An arginine projects from a helix of the target, a UBC core domain-containing protein from Agaricomycetes, offering a binder both a charged tip and a long stem to rest against. The binder here is a nanobody, and each chain is numbered sequentially, without an antibody numbering scheme. All structures and effects on binding are computational predictions, not measurements.

Target sequence: MTHWNGTIIGPGQTVHENRIYSLRIDCGETYPDDPPTVRFISRVNLPFVNQSNGVVERSKLNVLVNWTRSESIETLLVSIRREMASFNNRKLPQPPEGSTF

Starting nanobody: DVQLVESGGGLVQPGGSLRLSCAASGFTSSIALMSWFRQAPGKEREFIGAINVETGKTYYADSEKGRFTISRDNSKNTLYLQMNSLRPEDTAVYYCAAVLAVRIQKSGPGHYWGQGTLVTVSS

Predicted complex (target, then binder):
Amino acid sequence: MTHWNGTIIGPGQTVHENRIYSLRIDCGETYPDDPPTVRFISRVNLPFVNQSNGVVERSKLNVLVNWTRSESIETLLVSIRREMASFNNRKLPQPPEGSTF
Amino acid sequence: DVQLVESGGGLVQPGGSLRLSCAASGFTSSIALMSWFRQAPGKEREFIGAINVETGKTYYADSEKGRFTISRDNSKNTLYLQMNSLRPEDTAVYYCAAVLAVRIQKSGPGHYWGQGTLVTVSS
Repeated sequence: MTHWNGTIIGPGQTVHENRIYSLRIDCGETYPDDPPTVRFISRVNLPFVNQSNGVVERSKLNVLVNWTRSESIETLLVSIRREMASFNNRKLPQPPEGSTF
Repeated sequence: DVQLVESGGGLVQPGGSLRLSCAASGFTSSIALMSWFRQAPGKEREFIGAINVETGKTYYADSEKGRFTISRDNSKNTLYLQMNSLRPEDTAVYYCAAVLAVRIQKSGPGHYWGQGTLVTVSS
């Protein structure tokens, strides 16, 4: 079991722009065969993030649904950041900057 | 091998101008923000301003008085700081910093830092 802290800078030209998102990433003993678990510490309104606890829901994020051992924590965070910029997510109303789960 | 290398520092008279450069190399992940800081002798490191690499927008510390301008050359991955109307109080080591779009670490978030370039404003 390994524990990592992640940081995502919200993508430009979105409501997330310049926000600093802190995440907790936990790699189980079967990583990288199985994906890590990921939880946002910073509040964010995204369809694949549980709004009660910040957990990234595996069934709702394509990189996790289609996880292979070639993925990494870095490629996962890049994929999350790309989804923040998607058409459906780029203008979603967001909680106050700096709030946490 | 990640590097930020500042250049362009030196001795300048009060009222003069100086342009600092910061060359970024070796980054395998996308940079989100590039920033200028300075540290005067005996003082804490002070934020000057930043540029968002994706949008080109610049941000300046509230204490910045409009004498400094940040710009970036995307083709050379180089950050610039144009300093005008320099005063003895601007004497400091000037640092370039970069923040990645995503970052993974065992400790809290941090900047990648250059080694700094000395600016001395003196008669």

In the starting model, that arginine, target Arg81, forms a salt bridge with binder Glu54 in CDR2. The binder's CDR3 pairs backbone to backbone with a target strand at Asn5, Thr7 and Ile9, while laying side chains against the helix. Every substitution below is in the binder and is judged against the current lead, initially the starting nanobody.

Will Ile104Val let the binder engage the target more strongly?

Prediction: Yes, more strongly, and this variant becomes the current lead. In CDR3, isoleucine lies against target Trp4, Ile73, Glu74 and Leu77. Valine, a carbon shorter, keeps the hydrophobic partners and drops the charged Glu74, which may make for a more comfortable fit.

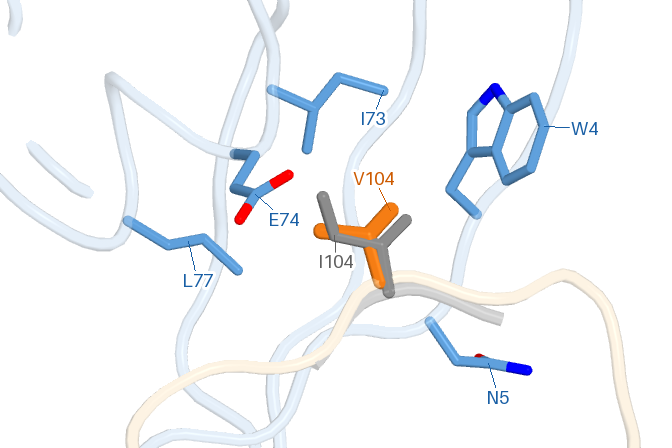
Ile104Val beside target Trp4, Ile73, Glu74 and Leu77, with the old side chain gray, the new one orange and target residues blue. These views use one predicted model apiece and draw its polar contacts as dashes; a bond that most other predictions lack is treated as absent in the text.

Does Ala101Leu render the binder less effective at binding the target?

Prediction: Yes, less effective, so alanine stays. Either residue at this CDR3 position bonds to the backbone of target Ile9 and rests against Arg81. Binder Thr55, however, loses touch with target Gly12, suggesting that leucine nudges CDR2 aside.

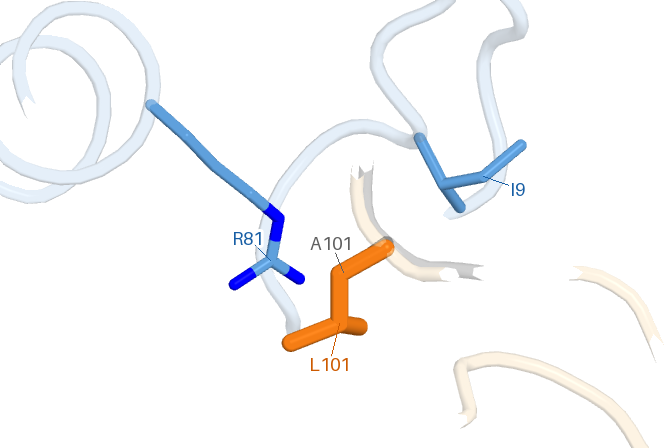
Ala101Leu beside target Ile9 and Arg81.

Suppose someone swapped in Asn52Ser, Ala101Gln and Val104Leu. Would that be an upgrade for binding?

Prediction: No, more of a wash, and the current lead stands. In CDR2, serine gives up the hydrogen bond to target Asn18, though binder Leu33 now meets that residue. Glutamine adds a hydrogen bond to target Arg81, and the new leucine keeps valine's partners. Gains and losses may cancel.

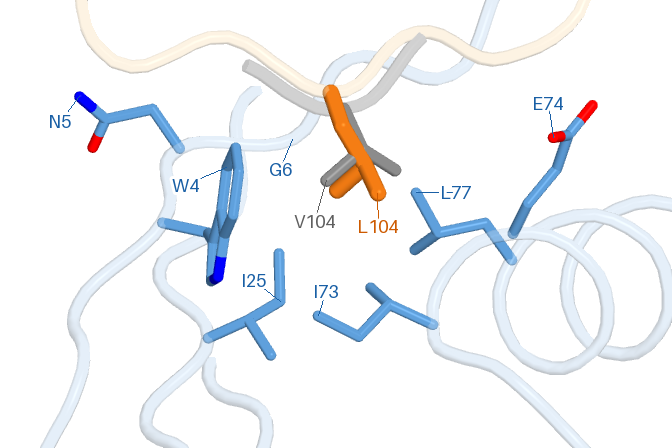
Val104Leu among target residues including Trp4, Ile73 and Leu77.

Will Ala32Phe give the binder a stronger hold on the target?

Prediction: No, a weaker one, and it is set aside. This CDR1 residue still touches target Ile9, but binder Asn52 and Tyr59 lose their hydrogen bonds to target Asn18, and binder Thr55 leaves target Gly12. The bulky ring seems to prop CDR2 away from the target's loop.

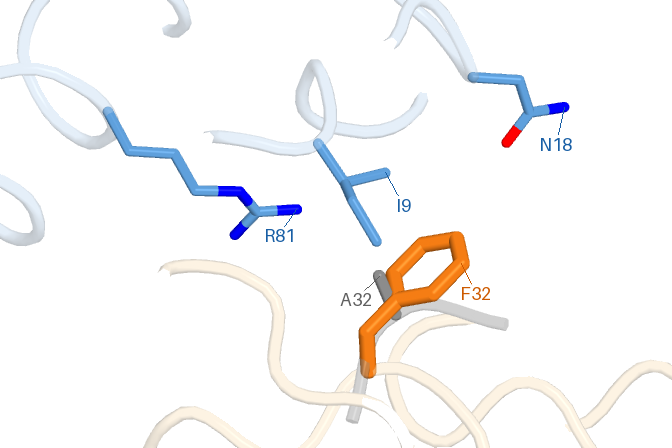
Ala32Phe with target Ile9, Asn18 and Arg81.

Do Glu54Gln, Val102Asp and Lys106Val together make the binder less effective?

Prediction: Yes, far less effective, and none is kept. The variant cannot be placed reliably on the target. In the current lead, Glu54 pairs with target Arg81, Val102 nestles among target Ile8, Leu77, Val78 and Arg81, and Lys106 lies against target Trp4. Removing a salt bridge and putting a charge into a largely hydrophobic patch could both be costly, but their effects cannot be separated here.

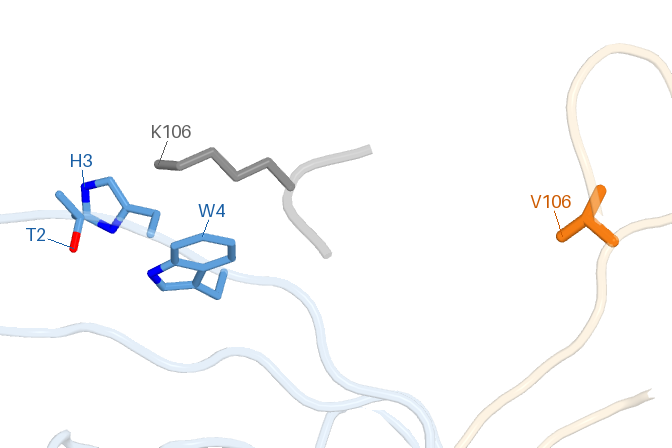
Lys106Val near target Thr2, His3 and Trp4, with the variant laid onto the current lead's pose.

Suppose Ala101Tyr, Val102His and Arg103Asn went in together. Would that be an upgrade?

Prediction: No, a large downgrade, leaving the current lead in place. Again, no trustworthy binding arrangement emerges. The original CDR3 stretch pairs with the backbone of target Thr7 and Ile9 and leans on the helix. Neighbouring rings may crowd that space, although no single substitution can be blamed.

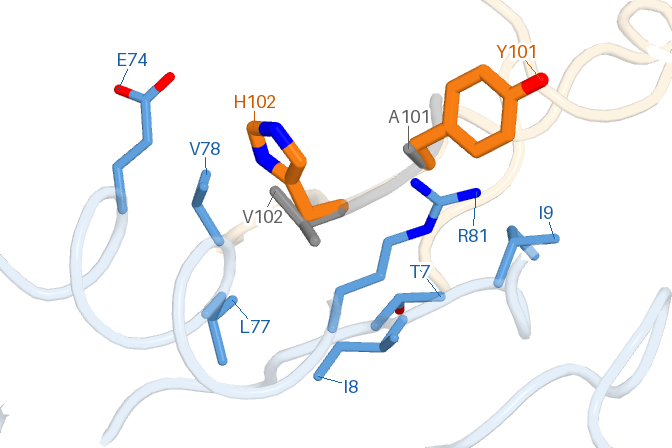
Val102His and Ala101Tyr with target Thr7, Ile9, Leu77, Val78 and Arg81.

Will Ala32Met let the binder engage the target more strongly?

Prediction: No, less strongly, so it is dropped. Methionine keeps alanine's contact with target Ile9, but binder Thr55 parts from target Gly12 and binder Tyr59 loses its hydrogen bond to target Asn18. The resemblance to phenylalanine suggests that bulk is the trouble, even when flexible.

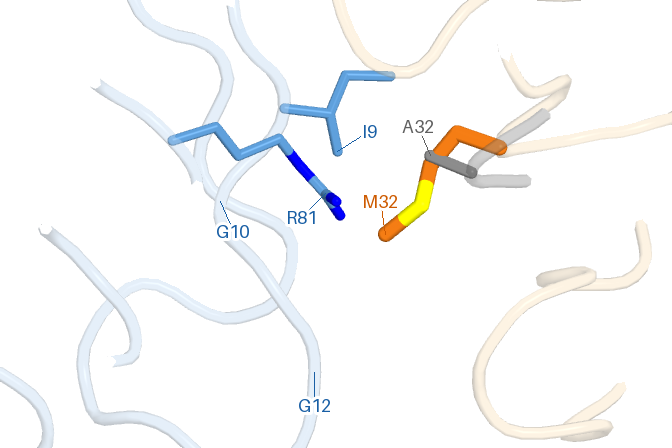
Ala32Met with target Ile9, Gly10, Gly12 and Arg81.

Does Gly110Thr render the binder less effective?

Prediction: No, far more effective, and this variant becomes the current lead. Glycine at this CDR3 position has no lasting contact with the target, and threonine only grazes target Thr7 and Ile20. So light a touch does not explain the gain. One possibility is that threonine, with less backbone freedom, steadies the loop in its binding shape.

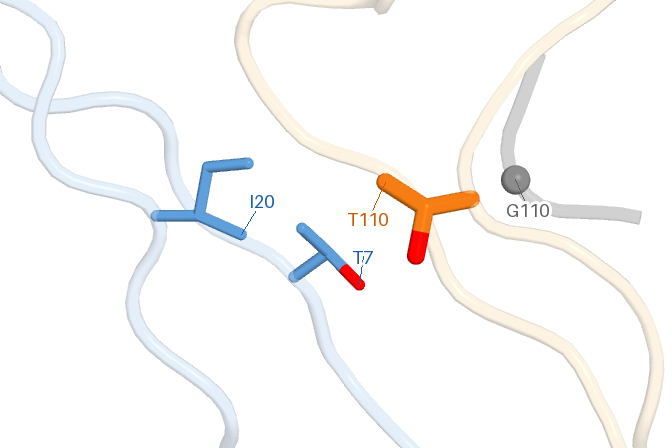
Gly110Thr near target Thr7 and Ile20.

Suppose someone swapped in Arg103Lys. Would binding benefit?

Prediction: No, it comes out about even, and arginine stays. Both residues are positively charged and make the same backbone hydrogen bond to target Thr7. Binder Lys106 loses a hydrogen bond to the backbone of target His3, apparently at little cost.

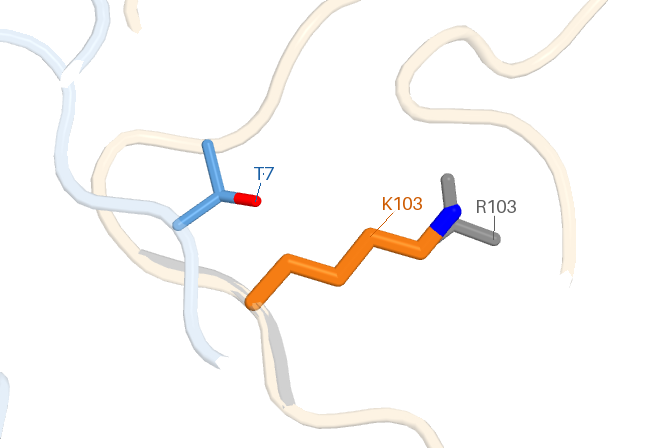
Arg103Lys beside target Thr7.

Will Arg103Leu let the binder engage more strongly?

Prediction: No, about as strongly, so the current lead is unchanged. The backbone bond to target Thr7 again survives, while the bond from binder Lys106 to target His3 goes. Since leucine is uncharged, position 103 does not appear to need a positive charge.

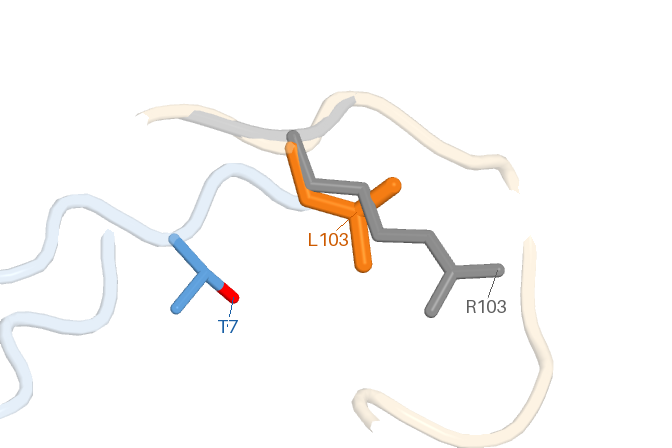
Arg103Leu beside target Thr7.

Do Glu54Tyr, Val102Leu and Val104His leave the binder less effective?

Prediction: Yes, less effective, and the set is discarded. The nanobody sits differently on the target. Tyrosine meets target Ile20 in place of Gly12 and Arg81, and leucine leaves the helix, bonding through its backbone to target Thr7. Histidine keeps target Ile73 and Leu77 and bonds to Glu74, but loses Trp4. The new contacts seem not to repay the old, with each substitution's share unknown.

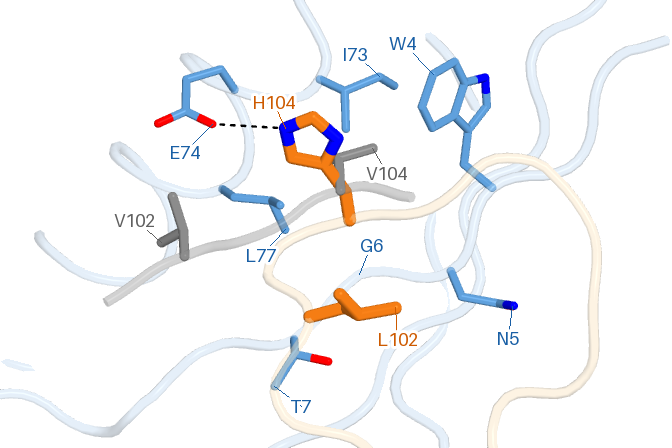
Val104His and Val102Leu with target Trp4, Thr7, Ile73, Glu74 and Leu77.

Suppose Ser107Asp were introduced. Would that be an upgrade for binding?

Prediction: No, more of a wash, and serine remains. Serine only brushes target Asn5, and aspartate finds no consistent partner, so this CDR3 side chain probably contributes little.

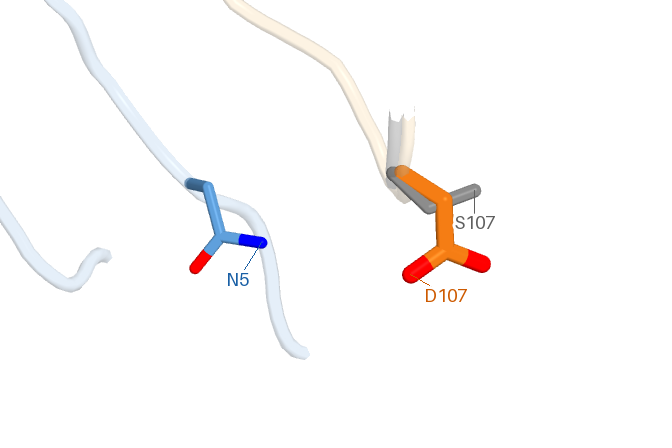
Ser107Asp near target Asn5.

Will Ala101Val strengthen the binder's hold?

Prediction: No, the hold is about the same, and alanine is retained. Valine preserves the backbone bond to target Ile9 and the contact with Arg81, although binder Val102 slips off that arginine. The position seems to accept some added bulk, depending on shape, since leucine fares worse.

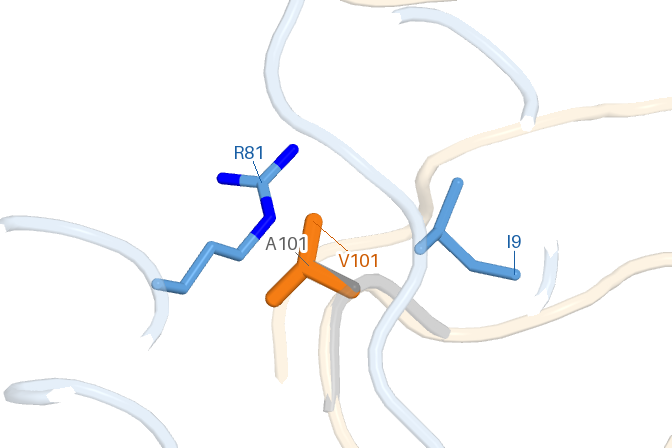
Ala101Val beside target Ile9 and Arg81.

Does Ser29Arg render the binder less effective at binding the target?

Prediction: No, about equally effective, and it is not carried forward. In CDR1, serine's hydrogen bond to target Glu74 gives way to a salt bridge and side-chain packing. The cost of immobilizing arginine and stripping water from the charges may offset their attraction.

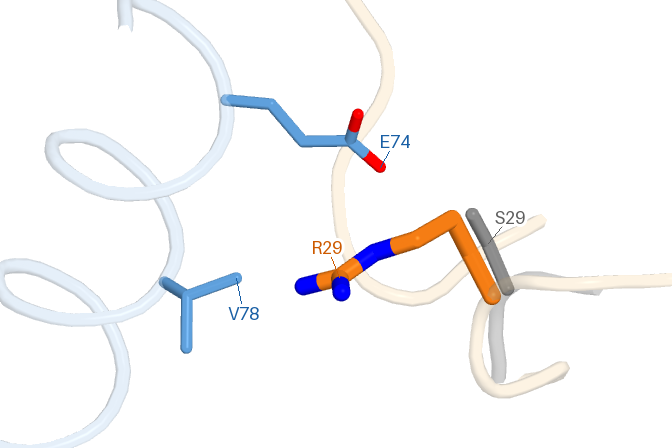
Ser29Arg with target Glu74 and Val78.

Suppose someone swapped in Glu54Leu. Would that be an upgrade?

Prediction: No, a downgrade, so glutamate stays. Its carboxylate both accepts a hydrogen bond from the backbone of target Gly12 and pairs with Arg81. Leucine can do neither and finds no steady replacement, which suggests that these polar links matter.

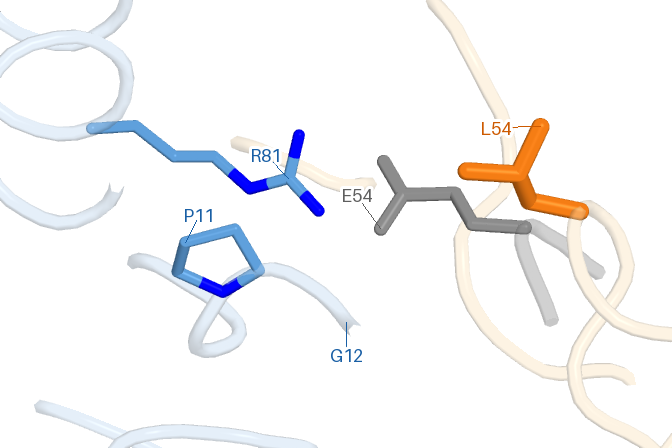
Glu54Leu with target Pro11, Gly12 and Arg81.

Will Arg103Gly let the binder engage the target more strongly?

Prediction: No, less strongly, and the current lead holds. The backbone bond to target Thr7 persists, but binder Val104 loses target Leu77 and binder Lys106 loses target His3. Lysine and leucine shed the His3 bond without penalty, so a likelier cause is that flexible glycine loosens the neighbouring hydrophobic contact.

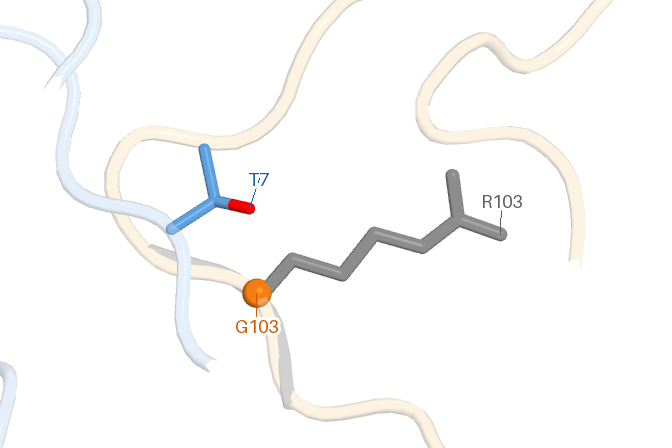
Arg103Gly beside target Thr7.

Do Asn52Val, Lys57Arg and Arg103Lys make the binder less effective?

Prediction: No, more effective, and all three enter the current lead. Valine trades a hydrogen bond to target Asn18 for packing against Glu17, which binder residue 57 only skims before and after. Binder Thr55 gains contact with target Gln13, while binder Tyr59 loses its hydrogen bond to target Asn18. Arg103Lys keeps the backbone bond to target Thr7 and is neutral alone, so the CDR2 pair may be responsible, though neither is tested separately.

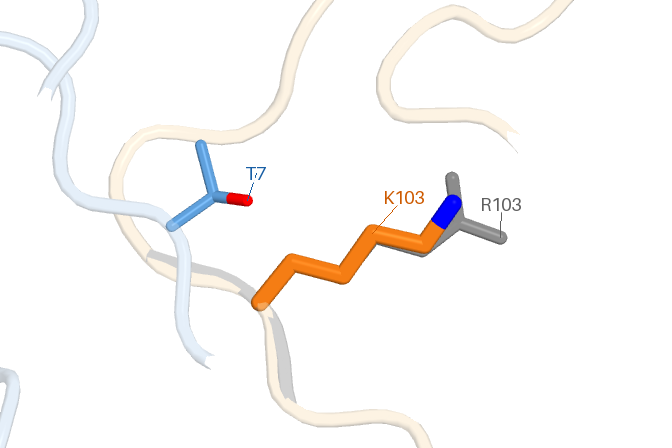
Arg103Lys, one substitution in this variant, beside target Thr7.

Suppose someone swapped in Ala32Gly. Would that be an upgrade for binding?

Prediction: Yes, an upgrade, and it joins the current lead. Glycine retains only a trace of alanine's contact with target Ile9. Yet binder Leu33 now reaches target Ile20, binder Val52 meets target Asn18, and binder Thr55 exchanges target Gln13 for a hydrogen bond to Glu17. Although binder Ala101 loses target Arg81, removing the methyl group may let CDR1 and CDR2 settle closer, consistent with the penalties for phenylalanine and methionine.

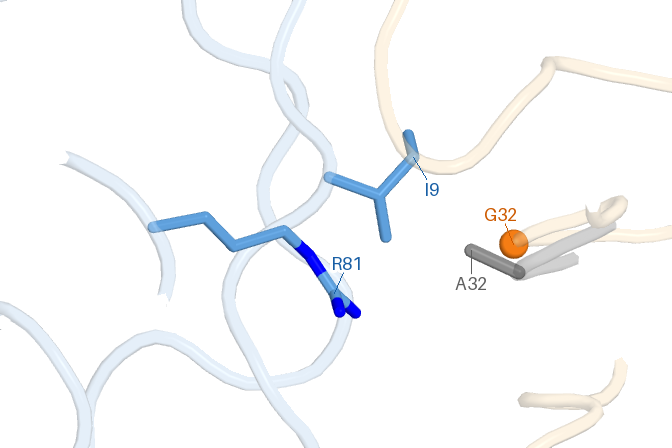
Ala32Gly with target Ile9 and Arg81.

The best design overall carries Ala32Gly, Asn52Val, Lys57Arg, Arg103Lys, Ile104Val and Gly110Thr. It is predicted to bind far better than the starting nanobody, and its interface is modelled with confidence.

Final sequence: DVQLVESGGGLVQPGGSLRLSCAASGFTSSIGLMSWFRQAPGKEREFIGAIVVETGRTYYADSEKGRFTISRDNSKNTLYLQMNSLRPEDTAVYYCAAVLAVKVQKSGPTHYWGQGTLVTVSS

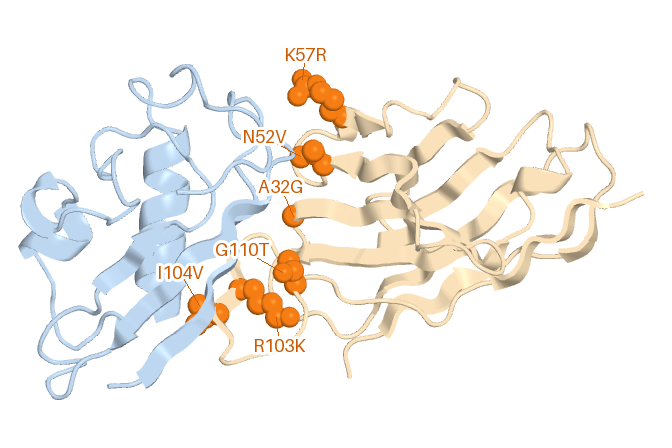
The whole final complex, with the target pale blue, the binder pale orange and side chains that differ from the start as orange spheres.

What does this target want from a binder?

The predictions favor a CDR3 whose backbone at positions 101, 103 and 105 pairs with target Ile9, Thr7 and Asn5. Alanine or valine suits 101, while arginine, lysine and leucine all serve at 103. Compact hydrophobic side chains fit alongside, with binder Val102 against target Leu77, Val78 and Arg81, and binder Val104 against target Trp4, Ile73 and Leu77. Binder Lys106 also covers that tryptophan, and threonine is strongly preferred to glycine at 110 despite scant contact.

In CDR2, they favor glutamate at 54 to link target Gly12 and Arg81, with binder Val52, Thr55, Arg57 and Tyr59 supplying packing, hydrogen bonds and a salt bridge around target Glu17 and Asn18. In CDR1, they favor glycine at 32, next to a Leu33 that rests on target Ile9, Asn18 and Ile20.

They weigh against bulk at 32, leucine at 54 or 101, and glycine at 103. Charged or bulky polar residues at 102 and 104 also look risky, though that evidence comes only from combined substitutions.